The target is the two-component response regulator SA14-24, from Planctomycetota.

Target sequence: MSKLVLLCDDELPILRAVEFKLKKVGFSVKIAQNGEAAWSIIQESVPDLIVSDYQMPVLDGLELAKRVRQNPNTQRVPFILLTGKGFELDHEELRLRLGITRVLSKPFSPRELVEHAMQILQGAPCGDESCTQEVAQTI

Starting minibinder sequence: QKEKDERLKEEVRRRFIRLIRRLRDPEKARRFEKALKKMKGSSDEFLEDAGYLYQLAREYLDRENQ

A model of the two together, with the target as the first chain:
Amino acid sequence: MSKLVLLCDDELPILRAVEFKLKKVGFSVKIAQNGEAAWSIIQESVPDLIVSDYQMPVLDGLELAKRVRQNPNTQRVPFILLTGKGFELDHEELRLRLGITRVLSKPFSPRELVEHAMQILQGAPCGDESCTQEVAQTI
Amino acid sequence: QKEKDERLKEEVRRRFIRLIRRLRDPEKARRFEKALKKMKGSSDEFLEDAGYLYQLAREYLDRENQ
Repeated sequence: MSKLVLLCDDELPILRAVEFKLKKVGFSVKIAQNGEAAWSIIQESVPDLIVSDYQMPVLDGLELAKRVRQNPNTQRVPFILLTGKGFELDHEELRLRLGITRVLSKPFSPRELVEHAMQILQGAPCGDESCTQEVAQTI
Repeated sequence: QKEKDERLKEEVRRRFIRLIRRLRDPEKARRFEKALKKMKGSSDEFLEDAGYLYQLAREYLDRENQ
């Protein structure tokens, strides 16, 4: 059974580009255009990875992460947060408090995002220069 | 699959053109449109380039609206 990636972003062109590449490497993909739609999908089918934009209508990516971490069925799912230019987030705080696995700044290349997904889901080896140190999620 | 890929590319093109039409600076709009028209190659190459460039255009539009 292939790994399931949930992509959450209100910008469909970005989602379509990433979706296409993820499917080419063998992942299953579901798409949500806002955080509330994403939460509904998560409750129906627990993804193996969540990739979410921070700035989304209805429910933003930070609130989505909080819900994911508060639910026992989803609290350990890896979570990539996408953030816009000029928005300063305390990445260490996000990792420690919400278990955010990686934070990527826009603009990012679709290829770059897929590489992160493969590292997380397939166990990237130590020594990858582009790999940021992951913080173990608090149980 | 080929037909699904072409529909996907067309959807991305349509959305990108819609974004370009919102730009107030006609020179920037022309540059993005030219770049989009020059995008050739496989669906993988097109979506990579269009996905990245779309984000740049979005950033520019956001700055215009500040």

Every structure and outcome here is a computed prediction, and none has been checked by experiment.

## Variant 1: positions 8 and 55

The binder takes phenylalanine in place of Leu8 and methionine in place of Gln55. Leu8 rests against target Arg16 and Phe20, while Gln55 lies against target Ile14, Pro107 and Phe108 and hydrogen-bonds to the Phe108 backbone.

The variant ranks worse than the starting design, which remains the incumbent. Phe8 keeps only target Arg16. Met55 retains its neighbours and adds target Lys106, but loses the hydrogen bond. That bond may matter more than extra packing, though either substitution could be responsible.

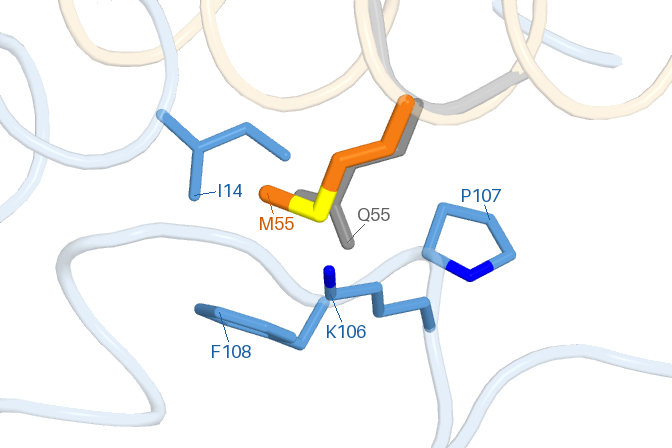
Methionine (orange) in place of Gln55 (gray) near target Ile14, Lys106, Pro107 and Phe108 (blue), with the old binder laid onto the new pose. In every panel, a dashed line is a polar contact in that particular model; the text goes by what most predictions agree on, which may be fewer bonds.

## Variant 2: positions 15 and 58

Methionine goes in place of Arg15, which touches target Leu12 and Pro13, and glycine in place of Arg58, which forms a salt bridge with target Glu11.

The predicted loss is large, and neither substitution is kept. The binder cannot be placed reliably on the target. Glycine removes the bridging charge and tends to destabilize helices, a plausible cause that cannot be separated from the methionine's effect.

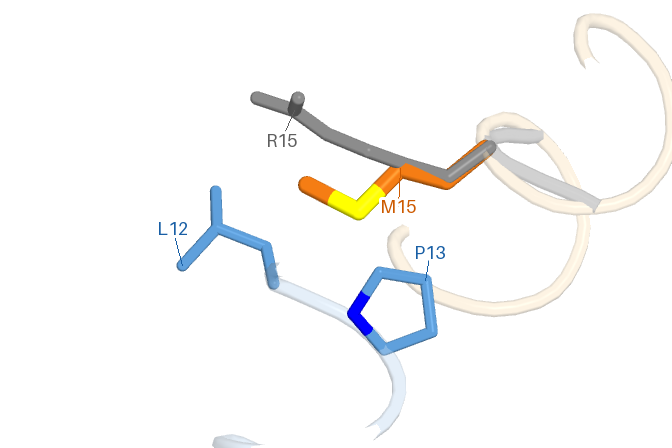
Methionine in place of Arg15 near target Leu12 and Pro13, with the variant laid onto the incumbent's pose.

## Variant 3: positions 12 and 56

This variant has lysine in place of Val12 and arginine in place of Leu56. Val12 sits against target Pro13 and Arg16, and Leu56 against target Pro107.

It scores far below the incumbent and is dropped. No dependable binding arrangement emerges. Both substitutions put charge where nonpolar side chains met prolines, and Lys12 may also be repelled by target Arg16.

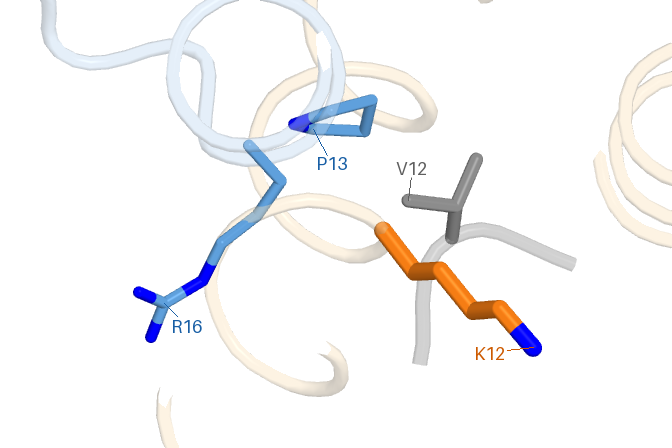
Lysine in place of Val12 near target Pro13 and Arg16, with the variant laid onto the incumbent's pose.

## Variant 4: positions 11 and 15

Tyrosine in place of binder Glu11 accompanies tryptophan in place of Arg15. The glutamate forms a salt bridge with target Arg16, and the arginine contacts target Leu12 and Pro13.

The ranking is essentially unchanged, so the incumbent stays. Tyr11 meets target Pro13 and Arg16, Trp15 meets Pro13, and binder Val12 loses both of those partners. The aromatic contacts may simply compensate for those given up.

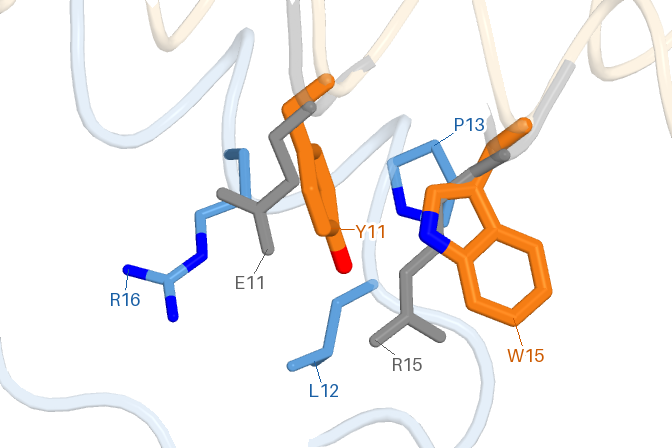
Tyrosine in place of binder Glu11 and tryptophan in place of Arg15, with target Leu12, Pro13 and Arg16.

## Variant 5: positions 8 and 44

Phenylalanine in place of Leu8 returns, now with asparagine in place of Asp44. Leu8 touches target Arg16 and Phe20; Asp44 touches Phe20 and pairs with target Lys21.

This combination comes out far behind in the prediction and is set aside. Its position on the target is too uncertain to read contacts from. Asparagine cannot form the salt bridge, which may add to any cost of a bulkier residue at position 8.

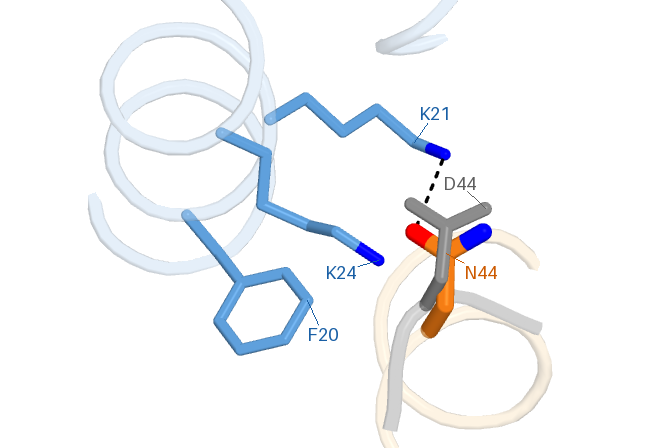
Asparagine in place of Asp44, with target Phe20, Lys21 and Lys24.

## Variant 6: positions 11 and 58

The substitutions are aspartate in place of binder Glu11 and lysine in place of Arg58. The original residues form salt bridges with target Arg16 and target Glu11, respectively.

The variant ranks far worse, and the incumbent holds. Each new side chain only grazes its partner, suggesting that the same charge with shorter reach is insufficient. Variant 4 gave up the Arg16 bridge without a net loss, so suspicion leans toward position 58.

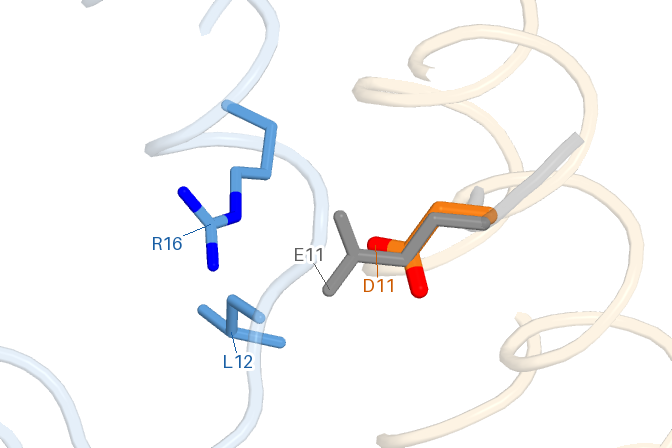
Aspartate in place of binder Glu11, with target Leu12 and Arg16.

## Variant 7: positions 12 and 48

Tryptophan goes in place of Val12, which contacts target Pro13 and Arg16, and tyrosine in place of Glu48. Glu48 lies against target Pro110, forms salt bridges with target Lys21 and Arg111, and hydrogen-bonds to the Arg111 backbone.

A large predicted loss rules the pair out. No trustworthy pose is found. Tyrosine probably cannot replace an acid between two basic residues, and tryptophan may crowd the valine's site.

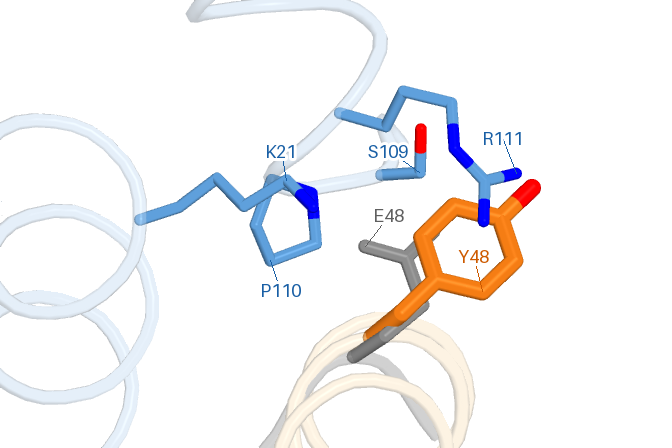
Tyrosine in place of Glu48, with target Lys21, Ser109, Pro110 and Arg111.

## Variant 8: positions 51 and 59

The binder receives alanine in place of Gly51 and glutamine in place of Glu59. Gly51 only brushes target Ile14, Ala17 and Pro110, while Glu59 forms a salt bridge with target Lys85.

This variant is predicted to bind more tightly and becomes the incumbent. Ala51 settles against target Pro110, Gln59 trades the salt bridge for a hydrogen bond to the target Lys106 backbone, and binder Leu8 loses target Phe20. Alanine plausibly fills a small gap and steadies its helix, but neither substitution is tested alone.

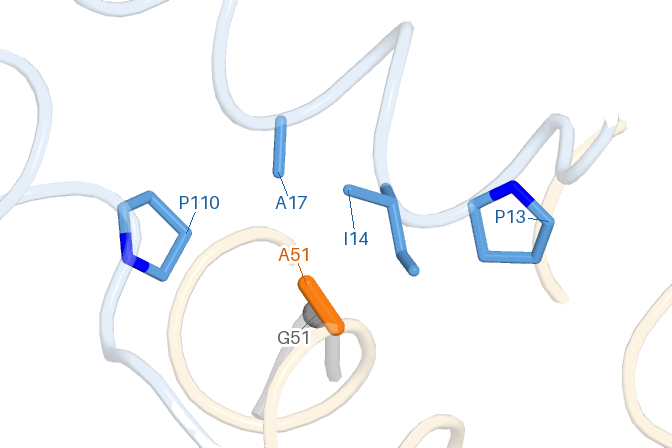
Alanine in place of Gly51, with target Pro13, Ile14, Ala17 and Pro110.

## Variant 9: positions 43 and 56

Phenylalanine in place of Ser43 comes with tryptophan in place of Leu56. The old residues touch target Phe20 and Pro107, respectively.

The pair scores above the incumbent, and both are carried forward. Each ring keeps its predecessor's partner. Binder Gln59 now touches target Lys85 and binder Arg63 sits near it, while binder Glu11 and Val12 lose target Arg16. Broader aromatic surfaces against phenylalanine and proline may explain the gain, though their shares are unknown.

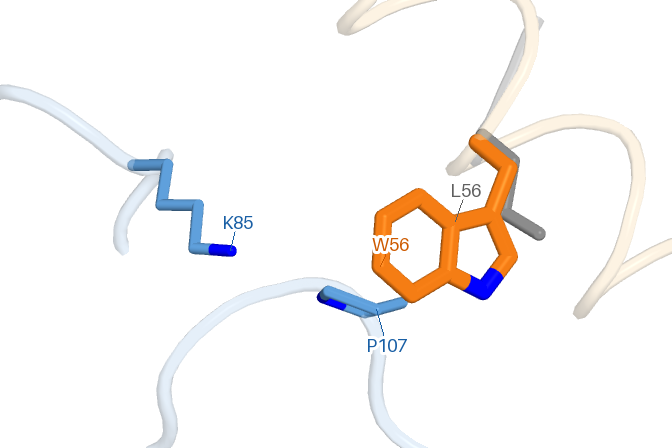
Tryptophan in place of Leu56, with target Lys85 and Pro107.

## Variant 10: position 27

Valine goes in place of Glu27, a residue on the binder's second helix with no lasting target contact.

The two designs score about level, and the substitution is not kept. Valine makes no steady contact either, which probably explains the indifference.

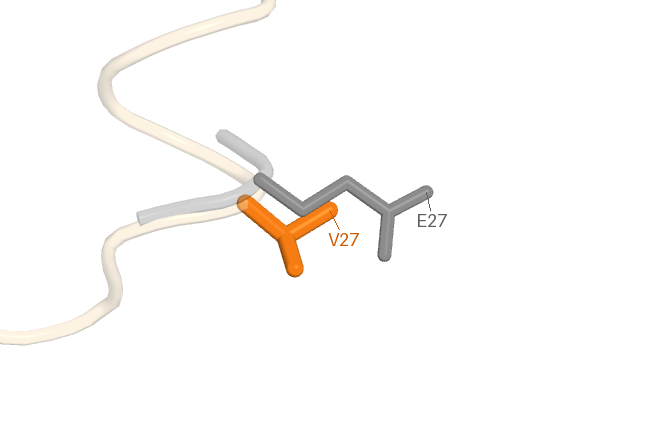
Valine in place of Glu27, with no target residue close enough to draw.

## Variant 11: positions 15 and 44

Methionine in place of Arg15 is paired with glutamate in place of Asp44. Arg15 lies against target Leu12 and Pro13. In the incumbent, Asp44 touches target Phe20 and bridges to both target Lys21 and Lys24.

The variant falls far behind in the prediction and is discarded. Both new residues keep these contacts, although binder Glu48 loses its packing against target Lys21 and binder Gln59 loses target Lys85. These modest shifts do not explain so large a loss.

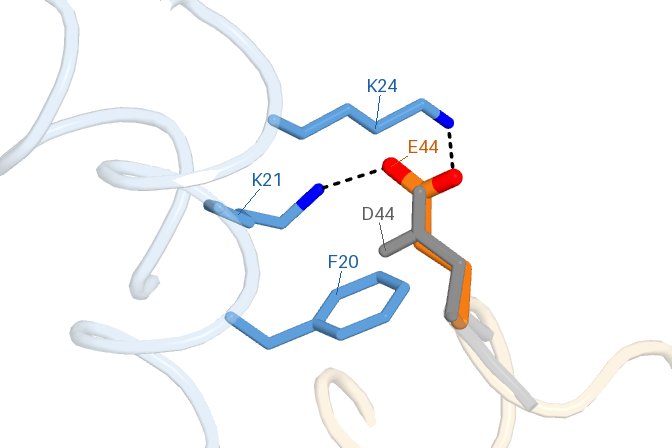
Glutamate in place of Asp44, with target Phe20, Lys21 and Lys24.

## Variant 12: position 59

The substitution is methionine in place of Gln59, which touches target Lys85 and hydrogen-bonds to the target Lys106 backbone.

Predicted binding hardly changes, and glutamine stays. Met59 rests on target Pro107 instead, so the hydrogen bond appears replaceable by nonpolar contact.

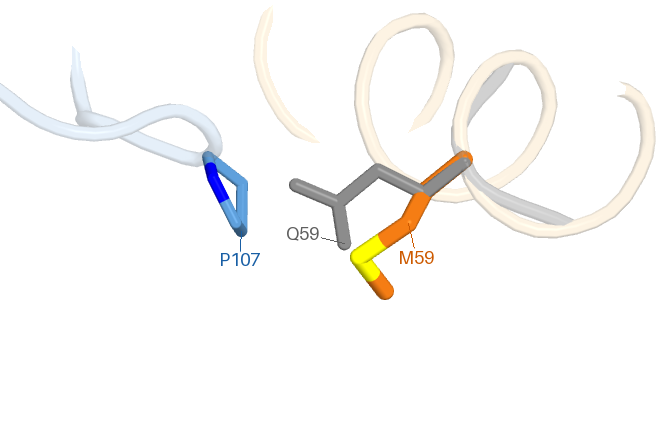
Methionine in place of Gln59 near target Pro107, with the old binder laid onto the new pose.

## Variant 13: position 44

Histidine goes in place of Asp44, the neighbour of target Phe20 and charge partner of target Lys21 and Lys24.

It ranks worse, so aspartate is retained. His44 keeps Phe20 but loses both salt bridges, and binder Ala51 slips from target Pro110. This single substitution suggests that the lysines favor a negative charge here.

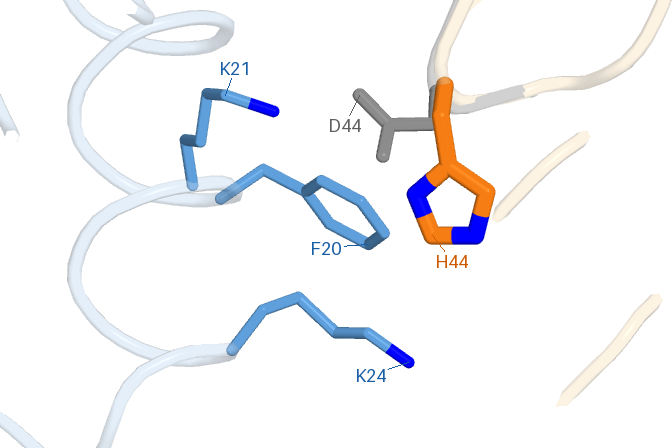
Histidine in place of Asp44, with target Phe20, Lys21 and Lys24.

## Variant 14: position 63

The binder takes serine in place of Arg63, whose positive charge lies close to that of target Lys85.

There is no clear predicted gain or loss, and the incumbent stands. Ser63 has no steady target contact; binder Tyr54 gains target Ile14, while binder Gln59 loses Lys85. The repulsion may be minor, or its relief offset by other shifts.

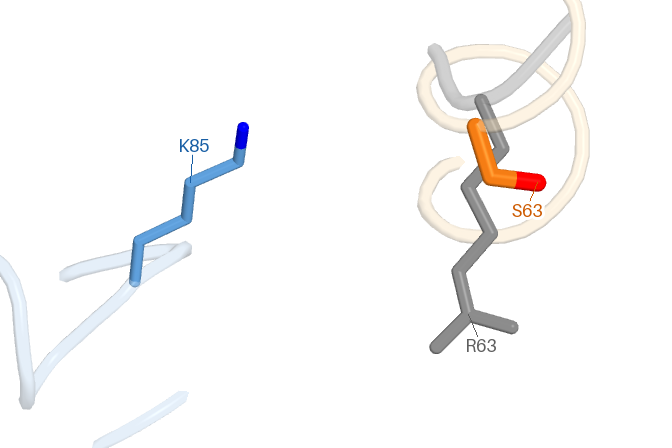
Serine in place of Arg63, with target Lys85.

## Variant 15: position 55

Phenylalanine goes in place of Gln55, which nestles among target Ile14, Pro107 and Phe108 and hydrogen-bonds to the Phe108 backbone.

The variant is predicted to bind far more weakly and is dropped. It yields no reliable pose. The ring cannot make that hydrogen bond and may be too bulky. Together with variant 1, this suggests the site needs a polar partner for the backbone.

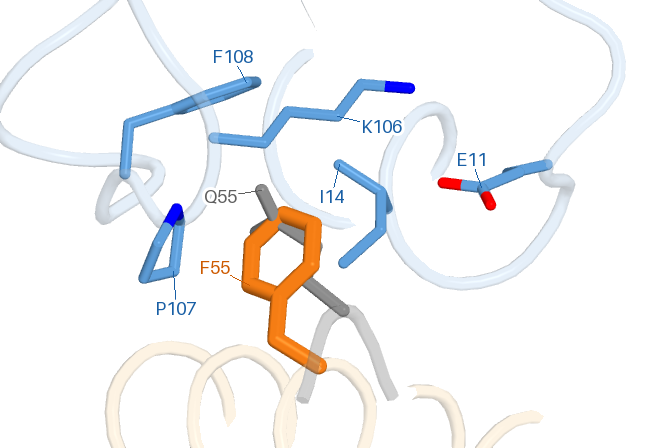
Phenylalanine in place of Gln55, with target Glu11, Ile14, Lys106, Pro107 and Phe108.

## Variant 16: position 8

Valine goes in place of Leu8, which in the incumbent touches only target Arg16.

The variant comes out ahead in the prediction and is kept. Val8 holds the same contact, binder Glu11 regains its salt bridge to Arg16, and binder Val12 and Leu47 also close against that arginine. Binder Arg63 no longer sits near target Lys85. The smaller side chain may let its neighbours gather around Arg16.

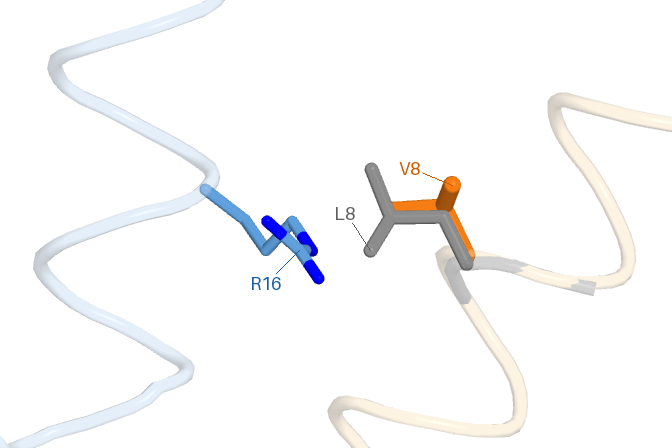
Valine in place of Leu8, with target Arg16.

## The final design

Variant 16 is the best overall, ranking far better than the start with a confidently predicted interface. It carries Val8, Phe43, Ala51, Trp56 and Gln59.

Final sequence: QKEKDERVKEEVRRRFIRLIRRLRDPEKARRFEKALKKMKGSFDEFLEDAAYLYQWARQYLDRENQ

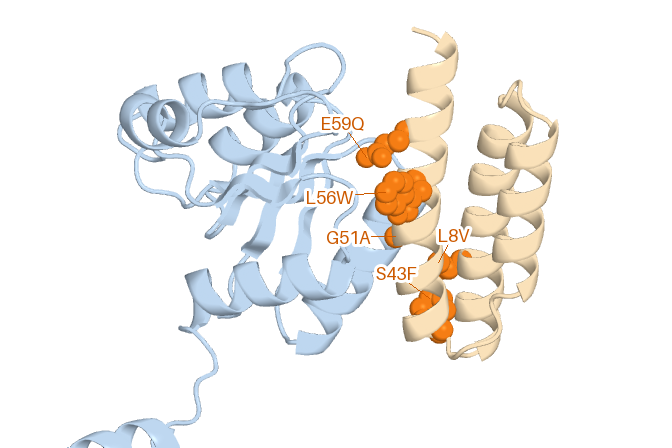
The final complex, with the target pale blue, the binder pale orange and side chains that differ from the start as orange spheres.

## What the predictions favor

The binder's third helix carries most of the modelled interface. The predictions favor keeping its polar anchors: Asp44 facing target Lys21 and Lys24, Glu48 facing target Lys21 and the Arg111 backbone, Gln55 bonding to the target Phe108 backbone, and Arg58 reaching target Glu11. Single substitutions support positions 44 and 55; the evidence for 48 and 58 comes from pairs.

Around these, the favored packing, also found in pairs, is aromatic at 43 and 56, against target Phe20 and Pro107, with alanine at 51 against target Pro110. Position 59 accepts glutamine or methionine. Binder Leu47, Tyr52 and Tyr54 line the interface but are never varied. On the first helix, compact nonpolar residues at 8 and 12 suit the surface around target Arg16, while 11 and 15 together tolerate aromatics.

The predictions disfavor hydrophobic replacements for Gln55 and loss of the acid at 44. Paired substitutions also caution against phenylalanine at 8, charge or bulk at 12, methionine at 15, glutamate at 44, tyrosine at 48, arginine at 56, and shorter side chains at 11 and 58.